User: One leucine on a target helix is surrounded by side chains from my nanobody. The target is an anti-sigma factor antagonist from the Terrabacteria group.

Target: MEITVNPVGEQAAVVQLRGRLDLLVANDVKQRLVKAVNEGFRLLVIDMSEVSFVDSSGLGALIGGLKAARLAGGDLRLAQPGAQALAMLELTTLNRVLRPFPNVTEALQASL

Starting nanobody: EVQLVESGGGLVQPGGSLTLSCAASGFISSILNVAWYRQAPGKKRELVAGIKDGSTKEYADSVKGRFTISRDNAKNSVYLQMNSLRAEDTAVYYCAAVALNRRTGTLLLYWGQGTLVTVSS

Backbone model:
């Protein structure tokens, strides 16, 4: 799992994830998302276009980041989930909490 | 682990009907939610119908009133009854399940290999 955080303006960041978002990396991913919120990014857009696999532990890491962002008055959104990730969100009903968007631009522009 | 095998695909005329079957095997008691997805050429895979929490059914708006998902626990099978078929229903249909991996305590998604449905005159 590779994690790249790209600031967008003063209060948002695009977080690019590459590889498998699973049990093995879930804690590290959560910690990095919480760190981004603590650094001042209130909106996190998770670019999932290069995520090849997700399990429930990986989704839990994203929920942990979402909770941190919302406590800071912001949000966490998903962009470009692949078929496997989107199906996990849909079948676990987590798509109602972790909002998936078709691209990063739409995720950045959506109202809170 | 869970194994899913679809069957029942084929060529059908517009307005026709078809029943897809998905047979589950392996640790089937670990299955929590089941669904049918489809993928047309050049399109993203999309949810068609699902059964959640053992009984709650949901459908994509494009198939409501035409498709029915059902489950036969005695046969460990999930069915998709497709009526009033249209050309836009042409796709590879995939059975999907979310199941608990008892070794790791995580939920995993399993897919079948797909069955082709072609709606053409």
């Amino acid at each position: 799992m590779e994690i790249t955080v790209n600031p967008v303006g003063e209060q948002a960041a695009v977080v690019q994830l590459r590889g498998r978002l699973d049990l093995l990396v879930a804690n590290d991913v959560k910690q990095r998302l919480v760190k981004a919120v603590n650094e001042g990014f209130r909106l996190l857009v998770i670019d999932m276009s290069e995520v090849s696999f997700v399990d429930s532990s990986g989704l839990g890491a994203l929920i942990g980041g979402l909770k941190a962002a919302r406590l800071a008055g912001g949000d966490l959104r998903l962009a470009q989930p692949g078929a496997q990730a989107l199906a996990m969100l849909e079948l676990t009903t987590l798509n109602r909490v972790l909002r998936p968007f078709p691209n990063v631009t739409e995720a950045l522009q959506a109202s809170l | 682990e869970v194994q899913l095998v679809e069957s029942g695909g084929g060529l059908v005329q517009p307005g026709g009907s078809l029943t897809l079957s998905c047979a589950a095997s392996g640790f089937i008691s670990s299955i929590l939610n089941v669904a049918w997805y489809r993928q047309a050429p050049g399109k993203k895979r999309e949810l068609v119908a699902g059964i959640k929490d053992g009984s709650t059914k949901e459908y994509a708006d494009s198939v409501k009133g035409r498709f029915t998902i059902s489950r036969d626990n005695a046969k460990n099978s999930v069915y998709l009854q497709m009526n009033s078929l249209r050309a836009e229903d042409t796709a590879v249909y995939y059975c999907a399940a979310v199941a608990l991996n008892r070794r790791t305590g995580t939920l995993l998604l399993y897919w079948g290999q797909g069955t082709l449905v072609t709606v053409s005159s």

What holds them together?

Reply: Every structure and binding effect here is computed, not measured. Numbering runs sequentially along each chain, without an antibody scheme. That leucine is target L91, contacted by binder N33, A35, Y37, K52 and V98. The binder's CDR3 loop also reaches target L23, F53, S56, Q84, A87 and M88. Each binder variant is compared with the parent sequence, the best design so far.

User: T106 touches target L23, L107 hydrogen-bonds through its backbone to S56, and L109 rests on Q84, A87 and M88. After T106L/L107Y/L109D, is binding tighter or weaker?

Reply: Far weaker, by prediction. No reliable pose emerges. Burying aspartate may be costly, but the edits cannot be separated.

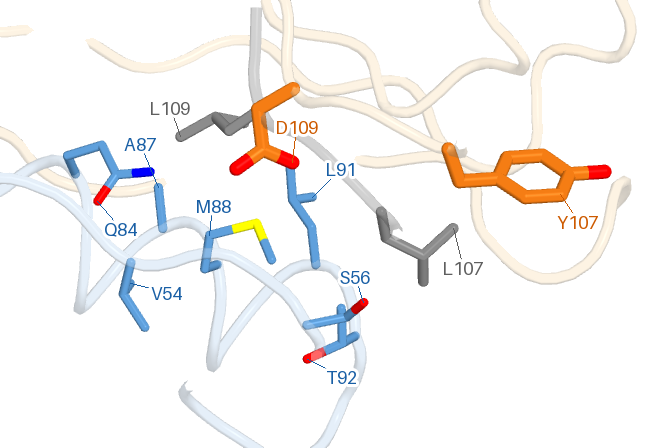
L107Y and L109D overlaid on the parent pose near target S56, Q84, A87 and M88, with old side chains gray, new ones orange and target residues blue. Only one of the repeated predictions is pictured each time, with dashes for its possible hydrogen bonds; some don't hold up in repeat predictions, and the text doesn't count them.

User: K52 touches target L91 and hydrogen-bonds to the E90 backbone, while T106 meets L23. K52L/T106S: good idea or bad?

Reply: Bad; predicted binding drops sharply. The placement becomes uncertain, leaving no contacts to explain why.

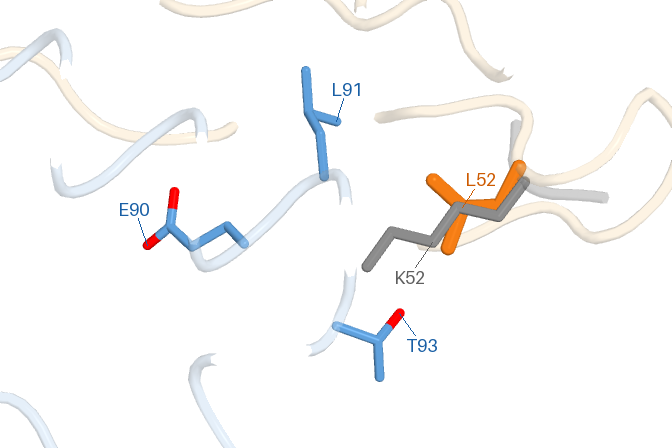
K52L overlaid on the parent pose near target E90, L91 and T93.

User: N33 hydrogen-bonds to target L91's backbone, K52 contacts E90 and L91, and E58 has no steady partner. Is N33S/K52F/E58K a stronger binder?

Reply: Yes, it is predicted stronger and becomes the parent sequence. S33 keeps the hydrogen bond, and both it and F52 lie against L91, though A35 loses that contact. Better enclosure of the leucine may help, but no edit is isolated. K58 sits near target R96, a normally repulsive pairing.

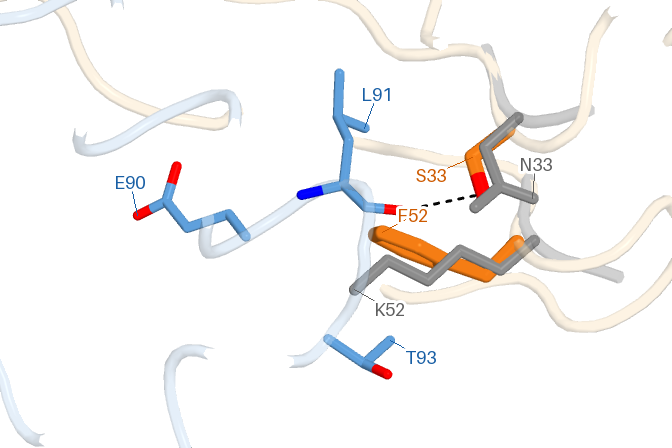
K52F and N33S beside target E90, L91 and T93.

User: S33 touches target L91 and bonds to its backbone. True or false: S33D favors binding.

Reply: False; it is expected to disfavor binding strongly. No dependable pose remains. Aspartate probably suits this spot poorly because it cannot donate a hydrogen bond to a backbone carbonyl.

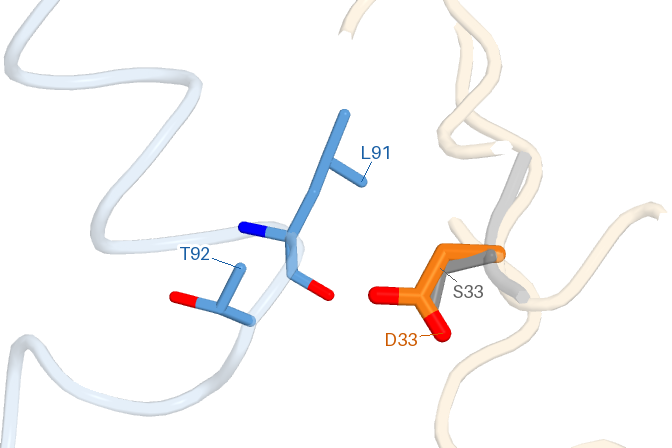
S33D overlaid on the parent pose near target L91 and T92.

User: S33 bonds to target L91, A97 grazes it, and T104 touches L23. Does S33L/A97Y/T104Y bind more or less avidly?

Reply: Much less avidly, the prediction suggests. The complex is unresolved; the larger side chains may crowd the interface.

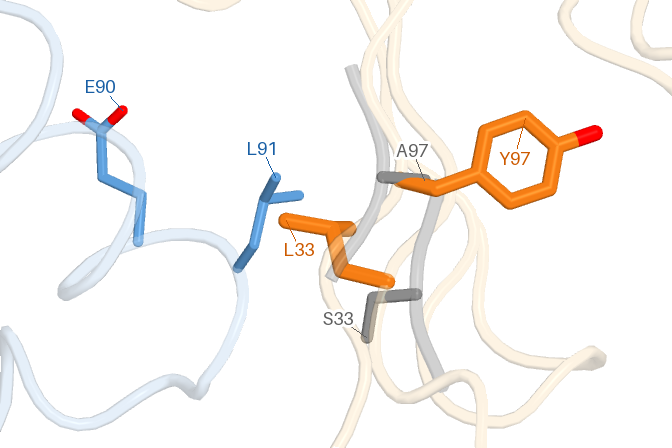
S33L and A97Y overlaid on the parent pose near target E90 and L91.

User: Is S33M alone, replacing that hydrogen-bond partner of target L91, a good idea?

Reply: No, computed affinity falls steeply. There is no trustworthy pose. Methionine is uncharged, so bulk or the missing hydroxyl is the likely problem.

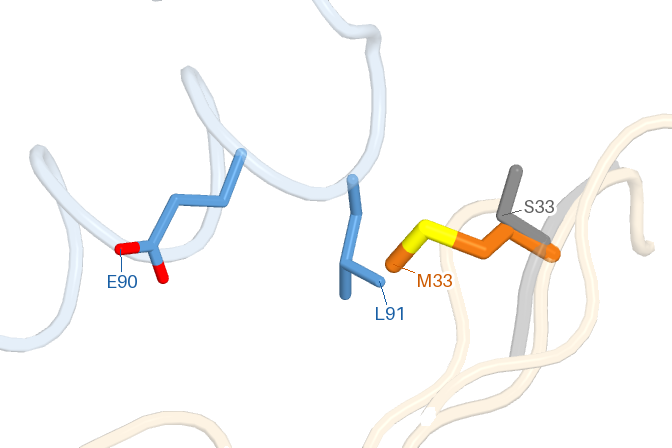
S33M overlaid on the parent pose near target E90 and L91.

User: L109 now rests on target Q84 and A87. Is L109M stronger?

Reply: No, it is predicted far weaker, with no convincing placement. Both residues are hydrophobic, so leucine's branched shape may matter against this helix.

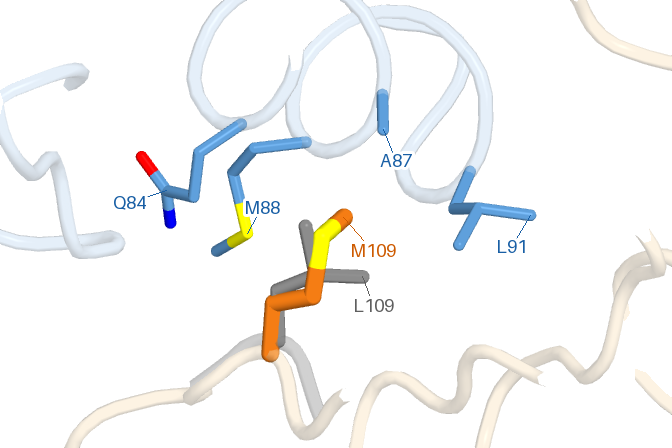
L109M beside target Q84, A87, M88 and L91.

User: S33 bonds to target L91, A96 skims it, and L108 lies against F53 and D55. True or false: S33E/A96Y/L108I helps binding.

Reply: False; modelled binding suffers badly, and the pose is uncertain. Glutamate may repeat aspartate's problem at 33, though the other edits could contribute.

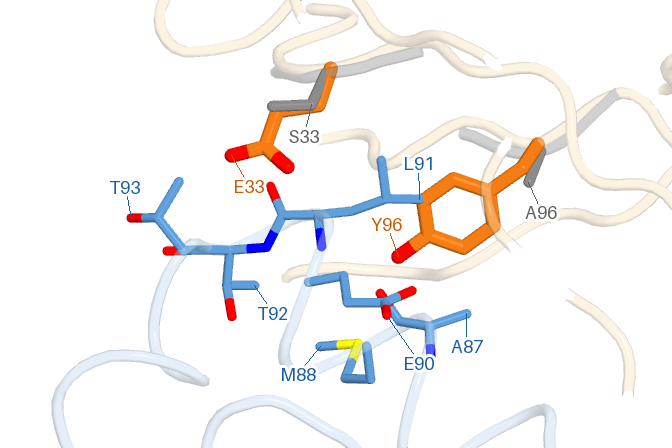
S33E and A96Y overlaid on the parent pose near target M88, E90 and L91.

User: V34 brushes target L91, while L107 both touches and hydrogen-bonds to S56. After V34F/L107S, is binding tighter or weaker?

Reply: Far weaker, as modelled. F34 has no steady contact, and S107 keeps the backbone bonds but loses the packing. Elsewhere, S33 stops packing against L91, T104 leaves L23, and K58 leaves R96, while A35 gains L91 and V98 gains M88. Lost packing may outweigh the gains, through either edit.

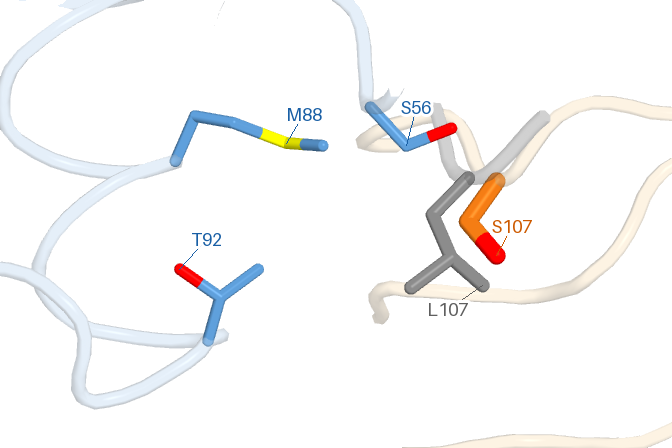
L107S beside target S56, M88 and T92.

User: A96 only just reaches target L91. A96Y by itself: good idea or bad?

Reply: Bad; predicted binding plummets. No clear pose survives, perhaps because there is no room for a ring.

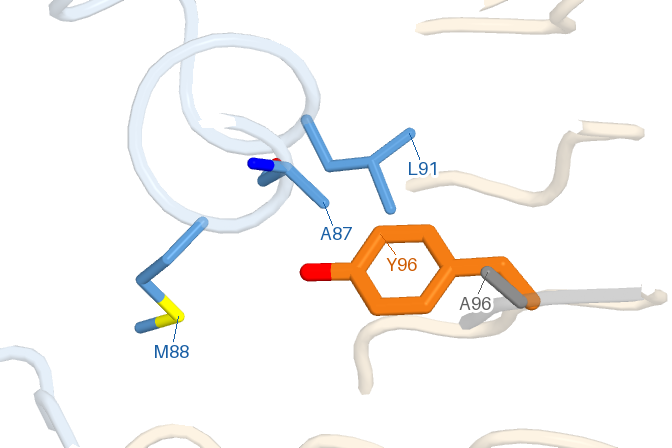
A96Y overlaid on the parent pose near target A87, M88 and L91.

User: S33 and F52 contact target L91, and K58 sits near R96. Is S33N/F52I/K58E stronger?

Reply: No, it is computed to be much weaker, without a reliable pose. Simple charge pairing does not explain this, since glutamate should attract arginine.

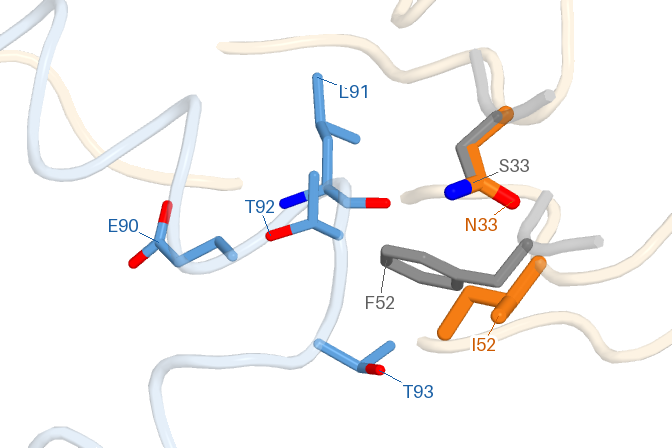
F52I and S33N overlaid on the parent pose near target E90, L91 and T92.

User: True or false: S33N/F52I, changing the same partners of target L91 but keeping K58, favors binding.

Reply: False; predicted binding is about the same, so the parent sequence stays. N33 bonds to the L91 backbone, while I52 and A35 touch that leucine. This isolates K58E as the damaging edit in the previous variant, although the contacts do not show why.

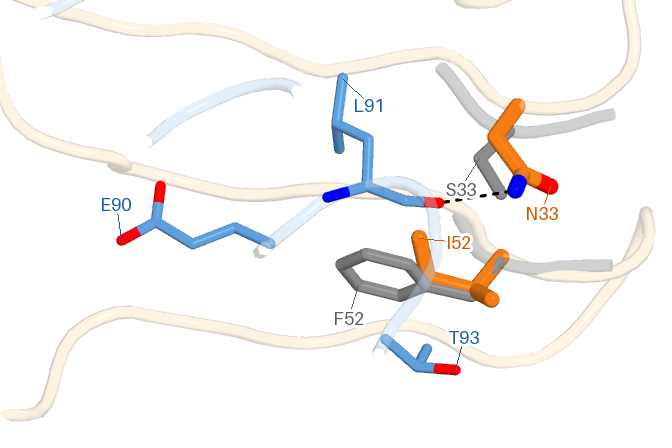
F52I and S33N beside target E90, L91 and T93.

User: L108 lies against target F53 and D55. Does L108Q bind more or less avidly?

Reply: More avidly, by prediction, and the edit is carried forward. Q108 keeps the F53 contact, while binder L32, A35 and V98 gain contacts with target T92, L91 and M88, respectively. A polar amide may suit the area near acidic D55 and let the binder settle closer.

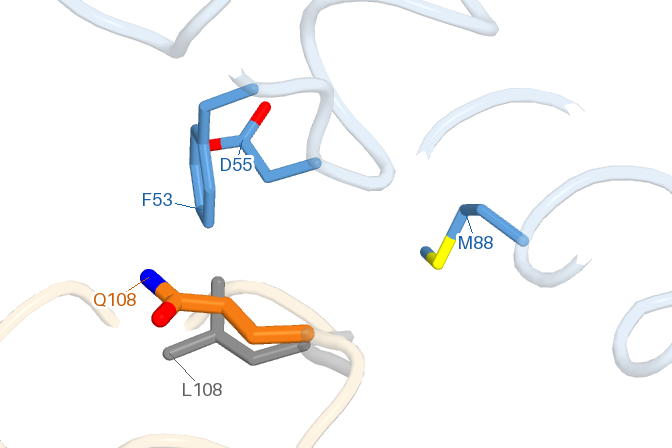
L108Q beside target F53, D55 and M88.

User: Binder S55 has no steady target contact. S55T: good idea or bad?

Reply: Neither, really. Predicted binding holds steady, and the edit is not kept. Threonine also finds no lasting partner, which probably explains it.

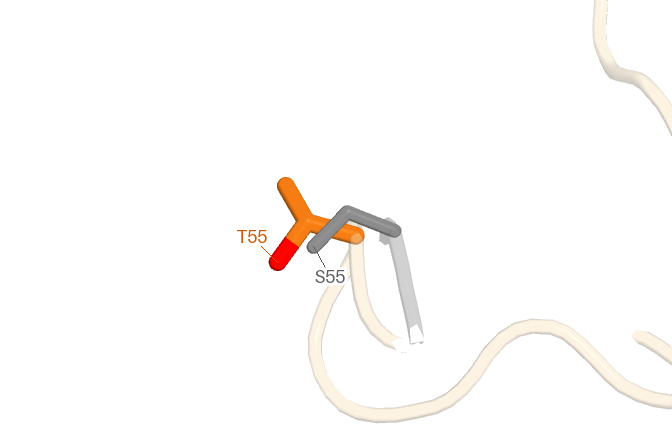
S55T, with no target residue close enough to draw.

User: T106 now touches target L23 and hydrogen-bonds to D55, Q108 meets F53, and L109 meets Q84 and A87. Is T106H/Q108F/L109Y stronger?

Reply: No, it is expected to be far weaker. Its placement is unclear; the rings may overcrowd this stretch of CDR3.

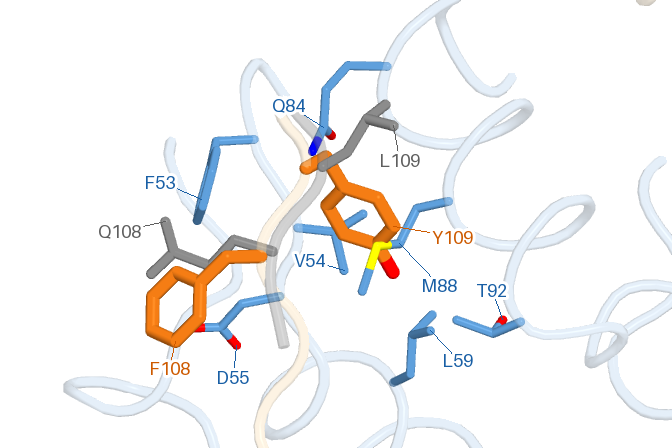
L109Y and Q108F overlaid on the parent pose near target F53, D55, Q84 and M88.

User: L32 touches target T92, and binder D53 has no steady partner. True or false: L32K/D53N favors binding.

Reply: True, as predicted, and both edits join the parent sequence. Neither new residue holds a target contact, so contacts do not explain the gain. The added net positive charge might contribute.

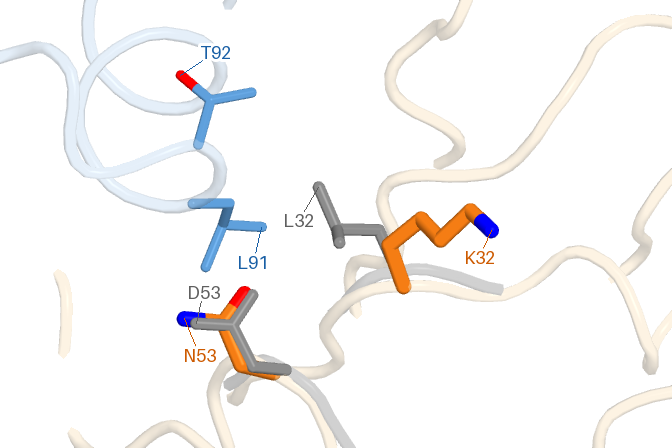
L32K and D53N with target L91 and T92.

User: L109 still rests on target Q84 and A87. After L109R, is binding tighter or weaker?

Reply: Much weaker in the prediction, with no credible pose. A long, charged side chain probably fits poorly where leucine lies against the helix.

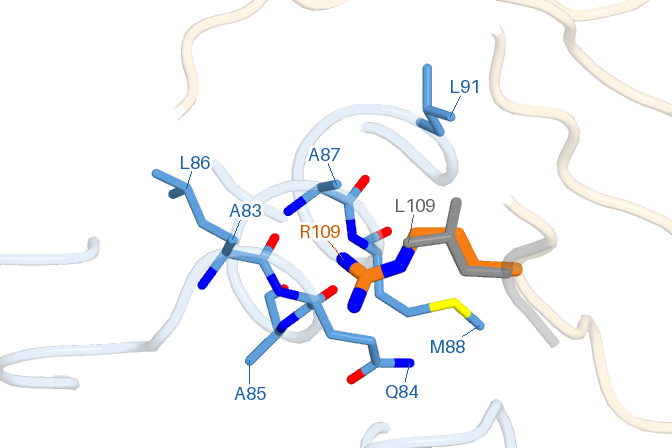
L109R overlaid on the parent pose near target Q84, A87 and M88.

User: A96 grazes target L91, T106 contacts L23 and D55, and Q108 touches F53. A96W/T106H/Q108W: good idea or bad?

Reply: Bad; computed binding drops heavily, and no pose is dependable. Crowding at 96 would agree with A96Y, but any of these edits could contribute.

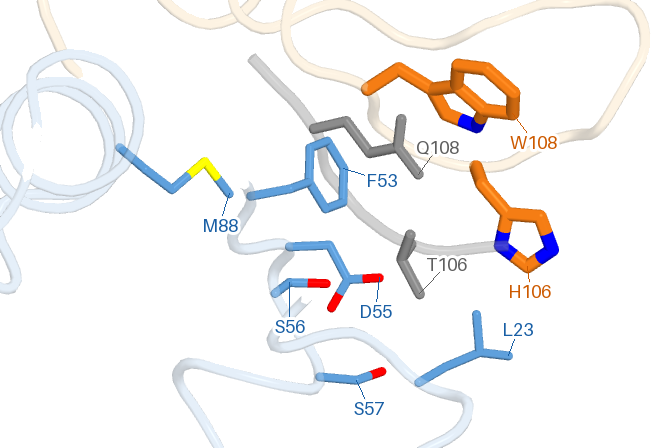
T106H and Q108W overlaid on the parent pose near target L23, F53 and D55.

User: Which design comes out best?

Reply: The one carrying L32K/N33S/K52F/D53N/E58K/L108Q. It is predicted to bind far better than the start, with a confidently modelled interface.

Final nanobody: EVQLVESGGGLVQPGGSLTLSCAASGFISSIKSVAWYRQAPGKKRELVAGIFNGSTKKYADSVKGRFTISRDNAKNSVYLQMNSLRAEDTAVYYCAAVALNRRTGTLQLYWGQGTLVTVSS

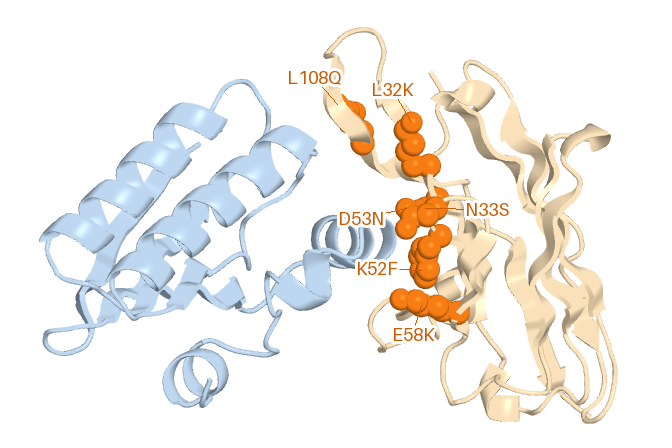
The whole final complex, with the target pale blue, the binder pale orange and side chains that differ from the start as orange spheres.

User: What does this target want from a binder?

Reply: The predictions favor enclosing target L91 with binder S33, A35, Y37, F52 and V98, with Y37 also hydrogen-bonding to target E90. Position 33 suits a small, neutral hydrogen-bond donor, and 52 accommodates a hydrophobic side chain: serine with phenylalanine and asparagine with isoleucine fare alike.

Along CDR3, they favor keeping threonines at 104 and 106 against target L23, with T106 bonding to D55. L107 supplies backbone bonds and packing at target S56, and glutamine beats leucine at 108 beside F53. Leucine is preferred at 109 against target Q84 and A87, with binder W111 also covering A87. Lysine over glutamate at 58, and K32 with N53, are favored for reasons the contacts leave open.

The predictions argue against acidic or long side chains at 33, an aromatic ring at 96, and replacing L109, even with methionine.